The target was a bacterial DUF433 domain-containing protein.

Target sequence: MTSIVRIVHSDPDILGGTPVFVGTRVPIRTLLDYLETGDSLNVFLEHFPSVSREQAIAVTVISL

Starting nanobody, numbered sequentially along the chain: EVQLVESGGGLVQAGGSLRLSCAASGFPVSEVIGYWYRQAPGKEREWVAAIGIRGRTLYADSVKGRFTISRDNSKNTVYLQMNSLKPEDTAVYYCNVGILLSGGELLEYWGQGTQVTVSS

All structures and outcomes here were predicted by computation, and none was checked by experiment.

## Mutant 1: L107H

Binder Leu107, in CDR3, only grazed target Ser3 and Ile4. In the predictions, the L107H mutant looked like a worse binder than the incumbent, which was still the starting design. It could not be placed reliably on the target, a result the leucine's faint contacts did not explain.

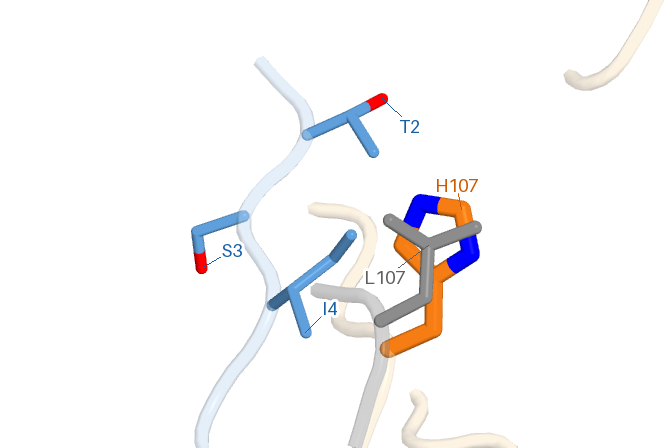
L107H near target Thr2, Ser3 and Ile4, with the old side chain gray, the new one orange and target residues blue. Dashes in these pictures mark polar contacts in a single prediction; the discussion ignores those that don't recur across predictions.

## Mutant 2: L58F

In CDR2, binder Leu58 rested against Ile57 and Thr60 of a target helix. L58F was assessed, and the binder was predicted to underperform the incumbent. No dependable complex emerged; a rigid ring may have fitted this surface less well than leucine.

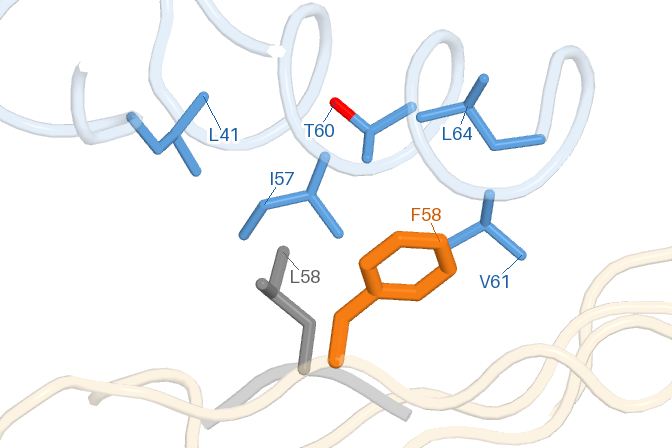
L58F with target Ile57, Thr60, Val61 and Leu64.

## Mutant 3: G52W and Y109H

Binder Gly52 (CDR2) brushed target Val61, and Tyr109 (CDR3) lay against target Thr2. Modeled together, G52W and Y109H appeared to impair binding. The binding mode became uncertain. Tryptophan may have lacked room beside the helix, but the histidine could also have contributed.

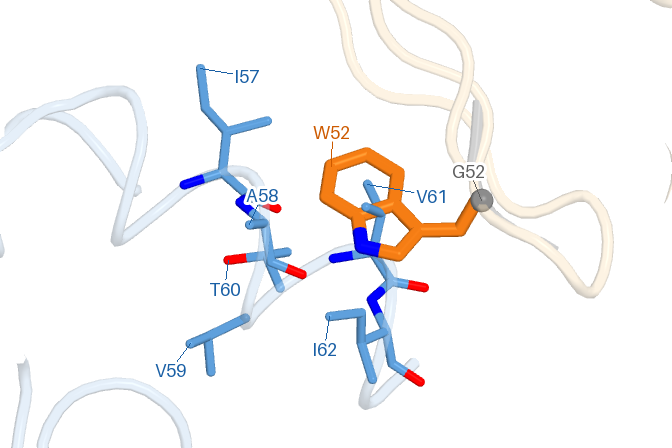
G52W near target Ala58, Val61 and Ile62, with the mutant laid onto the earlier design's pose.

## Mutant 4: L100F

Binder Leu100, in CDR3, contacted target Ile62. Versus the incumbent, the L100F mutant was predicted to be about an equally good binder, and it was not kept. The ring touched target Ile7 as well as Ile62, and binder Glu108 gained a hydrogen bond to target Ser3. The site seemed to accept a larger hydrophobe without rewarding it.

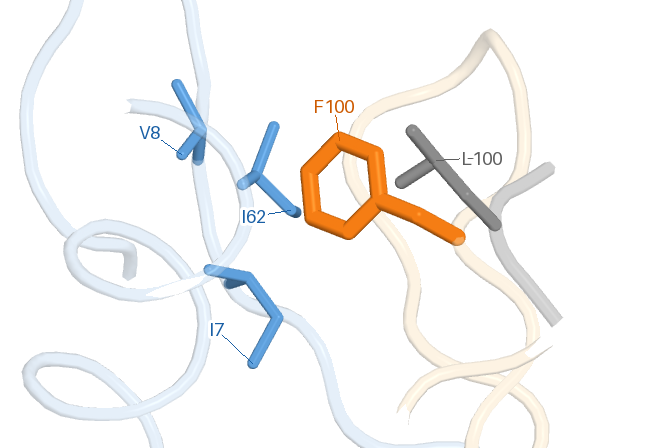
L100F with target Ile7, Val8 and Ile62.

## Mutant 5: R56T

Binder Arg56, in CDR2, leaned on the target's last residue, Leu64. As a result of R56T, predicted affinity rose greatly, and this mutant became the incumbent.

Threonine kept that contact and hydrogen-bonded to the Leu64 backbone. Binder Arg54 gained a hydrogen bond to the backbone of target Ile62, while binder Leu100 lost touch with Ile62. A compact side chain probably let CDR2 settle against the end of the helix better than a long, flexible one.

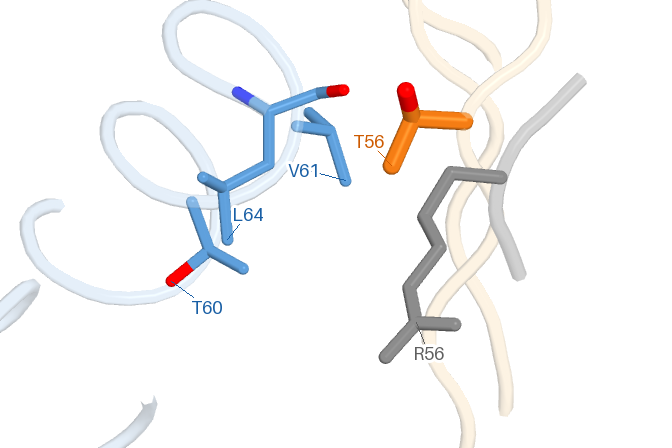
R56T with target Thr60, Val61 and Leu64.

## Mutant 6: L107H

In the new incumbent, binder Leu107 sat against target Thr2. The L107H mutant again looked like a worse binder in the model. Histidine contacted target Ile4 instead, and binder Leu100 regained target Ile62, but binder Gly104 lost its backbone hydrogen bond to target Val8. The edit may have disturbed how CDR3 lay along the target's N-terminal strand.

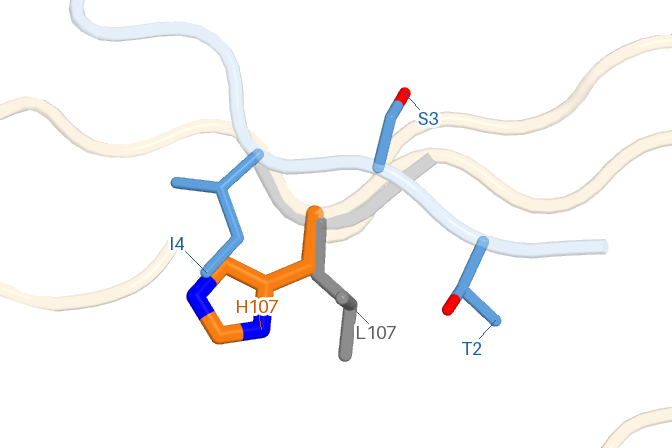
L107H with target Thr2, Ser3 and Ile4.

## Mutant 7: I33K and L107I

Binder Ile33, in CDR1, covered target Val61 and Ile62, while Leu107 touched target Thr2. With I33K and L107I, the binder was predicted to underperform the incumbent by a wide margin. No reliable pose was found. A charge on that hydrophobic patch was the likelier cause, though neither edit was tried alone.

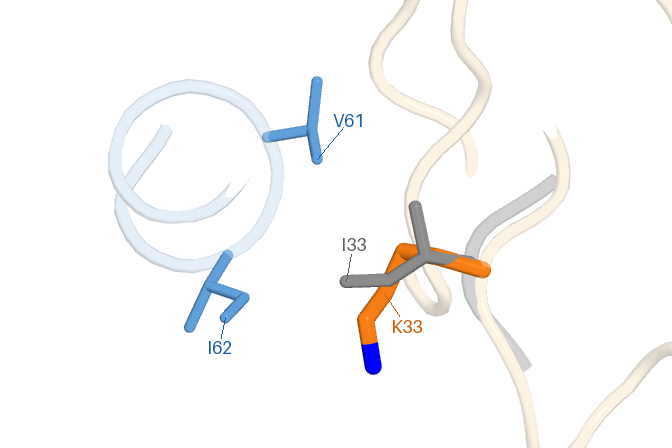
I33K near target Val61 and Ile62, with the mutant laid onto the earlier design's pose.

## Mutant 8: T56V

Binder Thr56 touched target Leu64 and hydrogen-bonded to its backbone. When modeled, T56V appeared to leave binding essentially unaffected, so threonine stayed. Valine, similar in shape but without a hydroxyl, kept the contact and lost the bond. Small size and branching therefore seemed to matter more than that hydrogen bond.

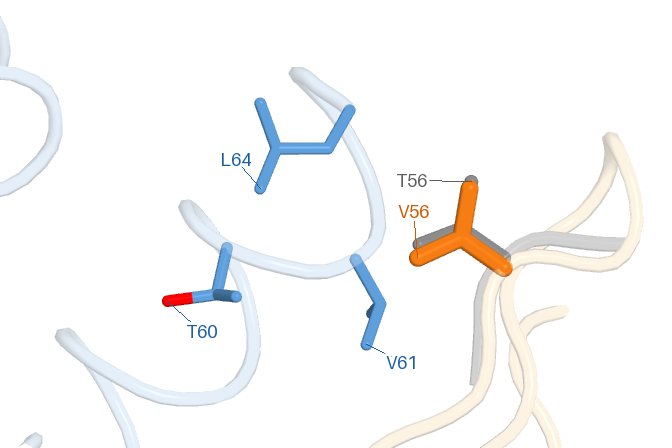
T56V with target Thr60, Val61 and Leu64.

## Mutant 9: L106F

Binder Leu106, in CDR3, paired backbone to backbone with target Val5 and set its side chain against target Ile7. Versus the incumbent, the L106F mutant was expected to be much the weaker binder. Its position on the target was unresolved. Phenylalanine can make the same backbone bonds, so its bulk probably kept the strands from pairing.

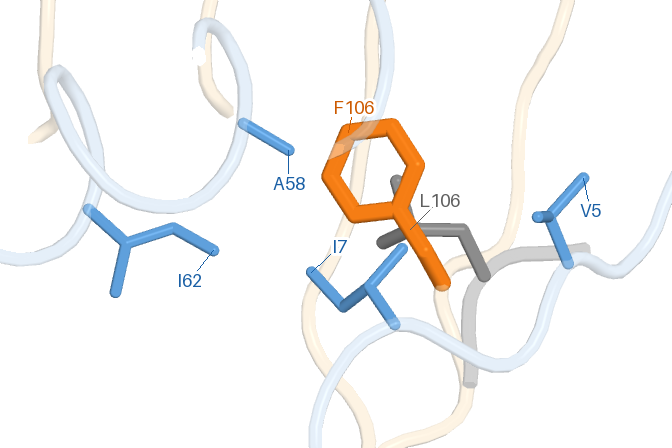
L106F with target Val5, Ile7, Ala58 and Ile62.

## Mutant 10: E108K

Binder Glu108, in CDR3, shared a backbone hydrogen bond with target Ser3, touched target Val5 and lay near the like charge of target Glu54. With E108K, predicted affinity was gained, and the mutant became the incumbent.

Lysine preserved both strand contacts and lay against Glu54, forming a salt bridge. Binder Leu100 also returned to target Ile62. Turning repulsion into attraction was the likely reason for the gain.

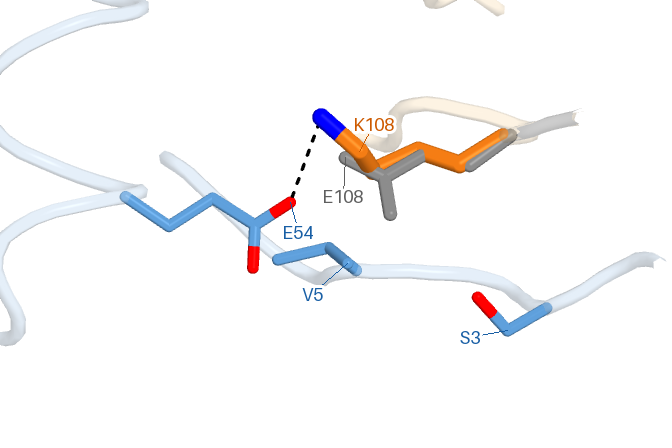
E108K with target Ser3, Val5 and Glu54.

## Mutant 11: T56L

Binder Thr56 now contacted target Val61 as well as Leu64, keeping its hydrogen bond. The T56L mutant looked like a worse binder than the incumbent in the predictions. Leucine touched target Thr60 and Leu64 without the bond, and binder Leu58 picked up target Val61. Since valine had done without that bond at no evident cost, leucine's size or shape was the likelier problem.

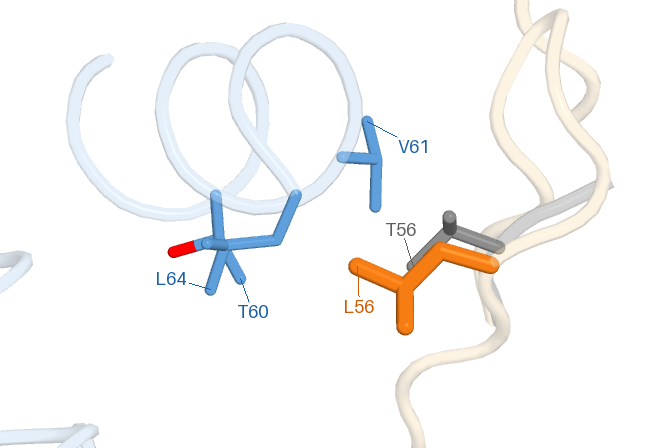
T56L with target Thr60, Val61 and Leu64.

## Mutant 12: I53P and Y109L

Binder Ile53, in CDR2, had no consistent contact with the target, and Tyr109 lay against target Thr2. I53P and Y109L were assessed together; the binder was predicted to outperform the incumbent, and both edits were carried forward.

Pro53 skimmed target Val61, Leu109 kept the Thr2 contact, and binder Ile33 additionally reached target Ala58. Proline may have stiffened CDR2 usefully, or leucine may have suited the strand better; the two could not be separated.

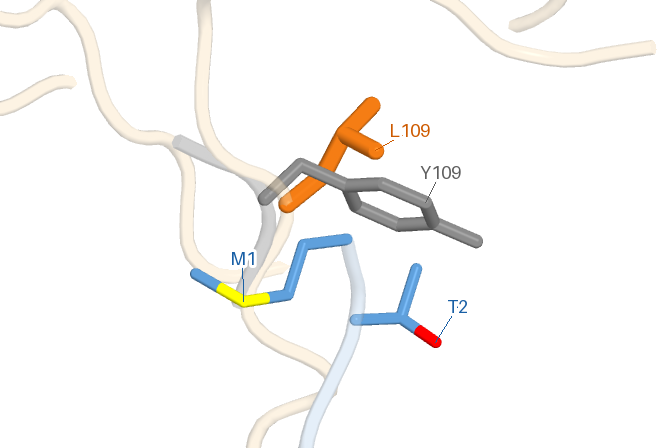
Y109L with target Met1 and Thr2.

## Mutant 13: L106P

Binder Leu106 still held target Val5 through its backbone and Ile7 through its side chain. In the model, L106P appeared to impair binding severely. Proline made no lasting contact, binder Gly104 lost its backbone bonds to target Ile7 and Val8, and binder Glu105 left target Ile4. Lacking an amide hydrogen and fitting poorly in strands, proline probably unzipped this stretch of the pairing.

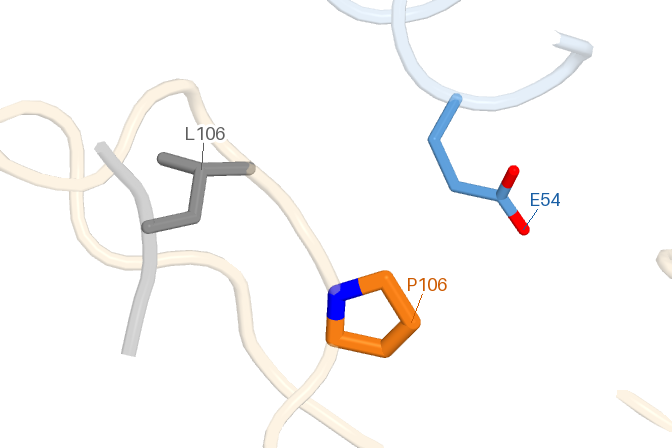
L106P and target Glu54, with the old binder laid onto the new pose.

## Mutant 14: L109I

Binder Leu109 rested on target Thr2. Versus the incumbent, the L109I mutant was predicted to bind about equally well, and leucine was retained. Isoleucine only grazed target Met1 and Thr2, suggesting that close side-chain packing mattered little here.

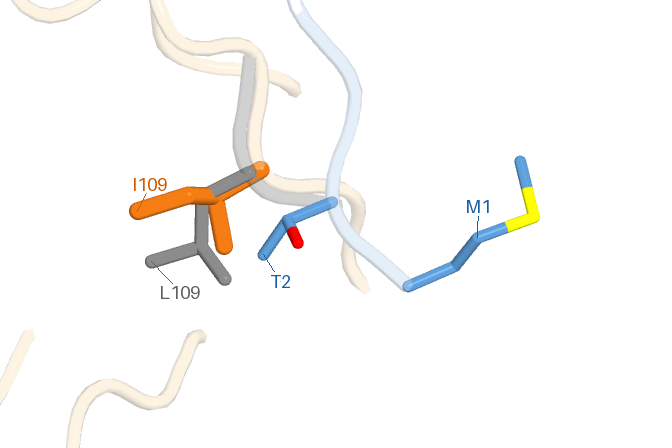
L109I with target Met1 and Thr2.

## Mutant 15: P53N and T56Q

Binder Pro53 lightly touched target Val61, while Thr56 contacted Val61 and Leu64 and bonded to the Leu64 backbone. As a result of P53N and T56Q, much predicted affinity was lost.

Asn53 hydrogen-bonded to the backbone of target Ser63. Gln56 bonded to Ser63 and the Val61 backbone and still touched Val61, but left Leu64. Binder Arg54 traded its bond to target Ile62 for contact with Ser63. The new polar contacts apparently did not make up for a rearranged CDR2, though either edit could have been responsible.

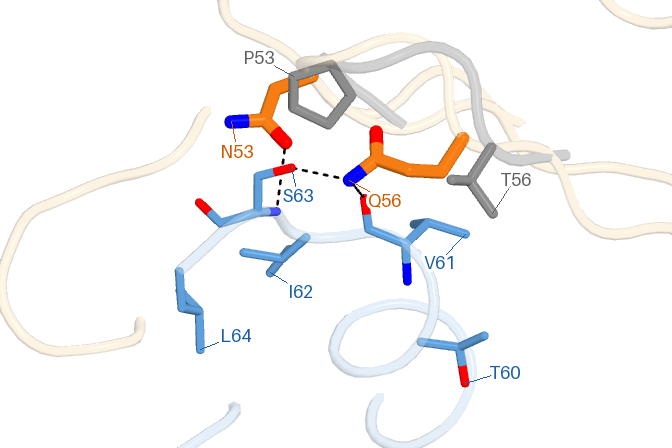
P53N and T56Q with target Val61, Ile62, Ser63 and Leu64.

## Mutant 16: K108L and L109Y

Binder Lys108 contacted target Ser3 and Val5 and formed the salt bridge with target Glu54; Leu109 touched target Thr2. The mutant with K108L and L109Y looked like a worse binder than the incumbent when modeled. The strand contacts survived, but Leu108 no longer engaged Glu54. The missing salt bridge was a plausible cause, although restoring tyrosine also undid half of an earlier favorable pair.

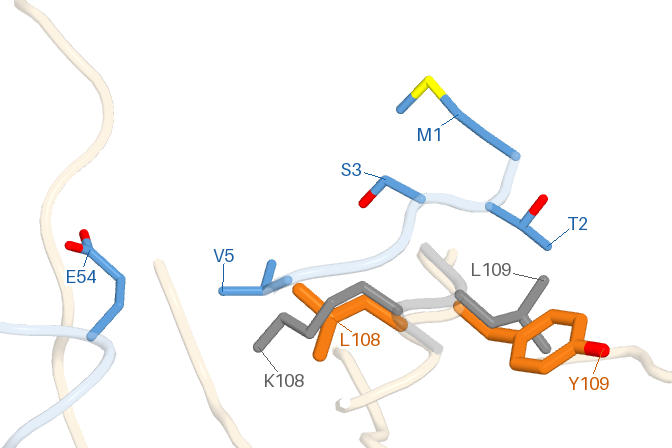
K108L and L109Y with target Thr2, Ser3, Val5 and Glu54.

## Mutant 17: G52A and L58V

Binder Gly52 just reached target Val61, and Leu58 lay on target Ile57 and Thr60. Assessed with G52A and L58V, the binder fell far short of the incumbent in the predictions.

Both new side chains contacted Val61, and Val58 gave up Ile57 and Thr60. Binder Ile33 lost target Ala58, Thr56 lost Val61, and Arg54 lost its bond to target Ile62. The added methyl, the shorter side chain at 58, or both may have shifted the binder on the helix.

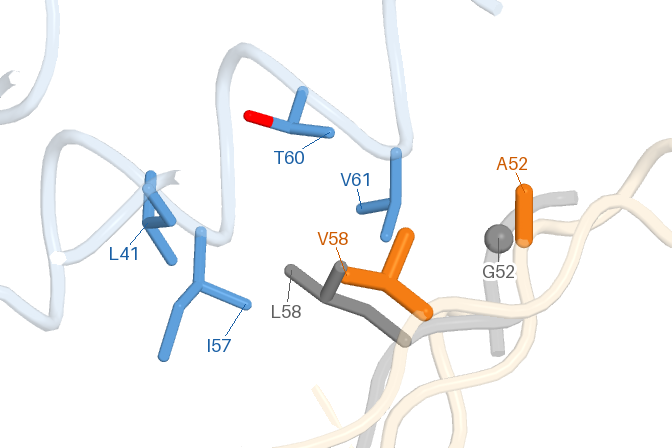
G52A and L58V with target Ile57, Thr60 and Val61.

## Mutant 18: T56D and L107T

Binder Thr56 retained its contacts with target Val61 and Leu64, and Leu107 lightly brushed target Thr2, Ser3 and Ile4. Modeled as a pair, T56D and L107T appeared to impair binding greatly.

Asp56 touched only Leu64, without the hydrogen bond, while Thr107 made the same faint contacts as leucine. Binder Arg54 gained a bond to the Leu64 backbone, and Leu100 lost target Ile62. A carboxylate may have been unwelcome by the target's hydrophobic C-terminal end, but a cost from L107T could not be excluded.

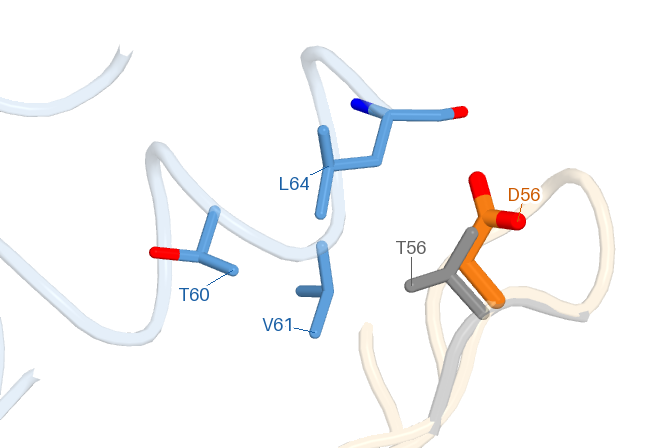
T56D with target Thr60, Val61 and Leu64.

## The final design and the target's preferences

The best design was mutant 12, carrying I53P, R56T, E108K and Y109L. It was predicted to bind far better than the starting nanobody, with moderate confidence in the modeled interface.

Final sequence: EVQLVESGGGLVQAGGSLRLSCAASGFPVSEVIGYWYRQAPGKEREWVAAIGPRGTTLYADSVKGRFTISRDNSKNTVYLQMNSLKPEDTAVYYCNVGILLSGGELLKLWGQGTQVTVSS

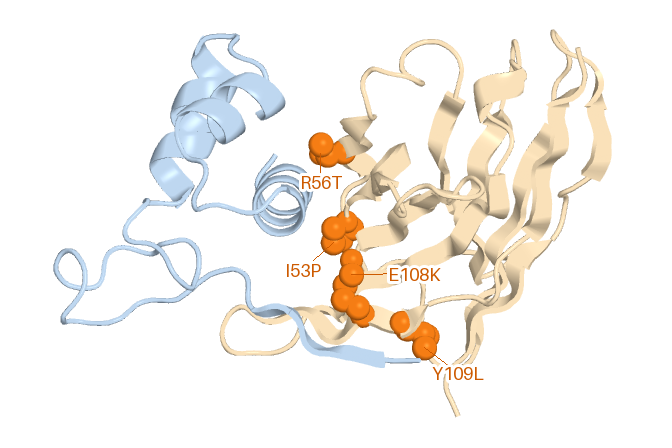
The final complex, with the target pale blue, the binder pale orange and side chains that differ from the start as orange spheres.

The predictions favored a binder that gripped two surfaces. On the first, binder Gly104, Leu106, Lys108 and Trp110 made backbone hydrogen bonds along target Met1 to Val8. This pairing did best with leucine at 106, where phenylalanine and proline were very costly, and with a positive charge at 108 facing target Glu54. Histidine at 107 was disfavored. Leucine and isoleucine served equally at 109, as did leucine and phenylalanine at 100.

On the second, binder Ile33, Tyr35, Trp47 and Leu58 covered the helix around target Ile57, Val61 and Ile62, while Arg54 bonded to the backbone of target Ile62 and Ser63. Position 56 favored a small, branched side chain, threonine or valine, over arginine or leucine, and position 58 favored leucine over phenylalanine.

Evidence from paired edits was less certain, but supported keeping glycine at 52, proline at 53 and leucine at 58, and avoiding a charge at 33 or glutamine or aspartate at 56. Overall, the predictions favored intact strand pairing, snug hydrophobic fit and complementary charge over extra bulk or extra hydrogen bonds.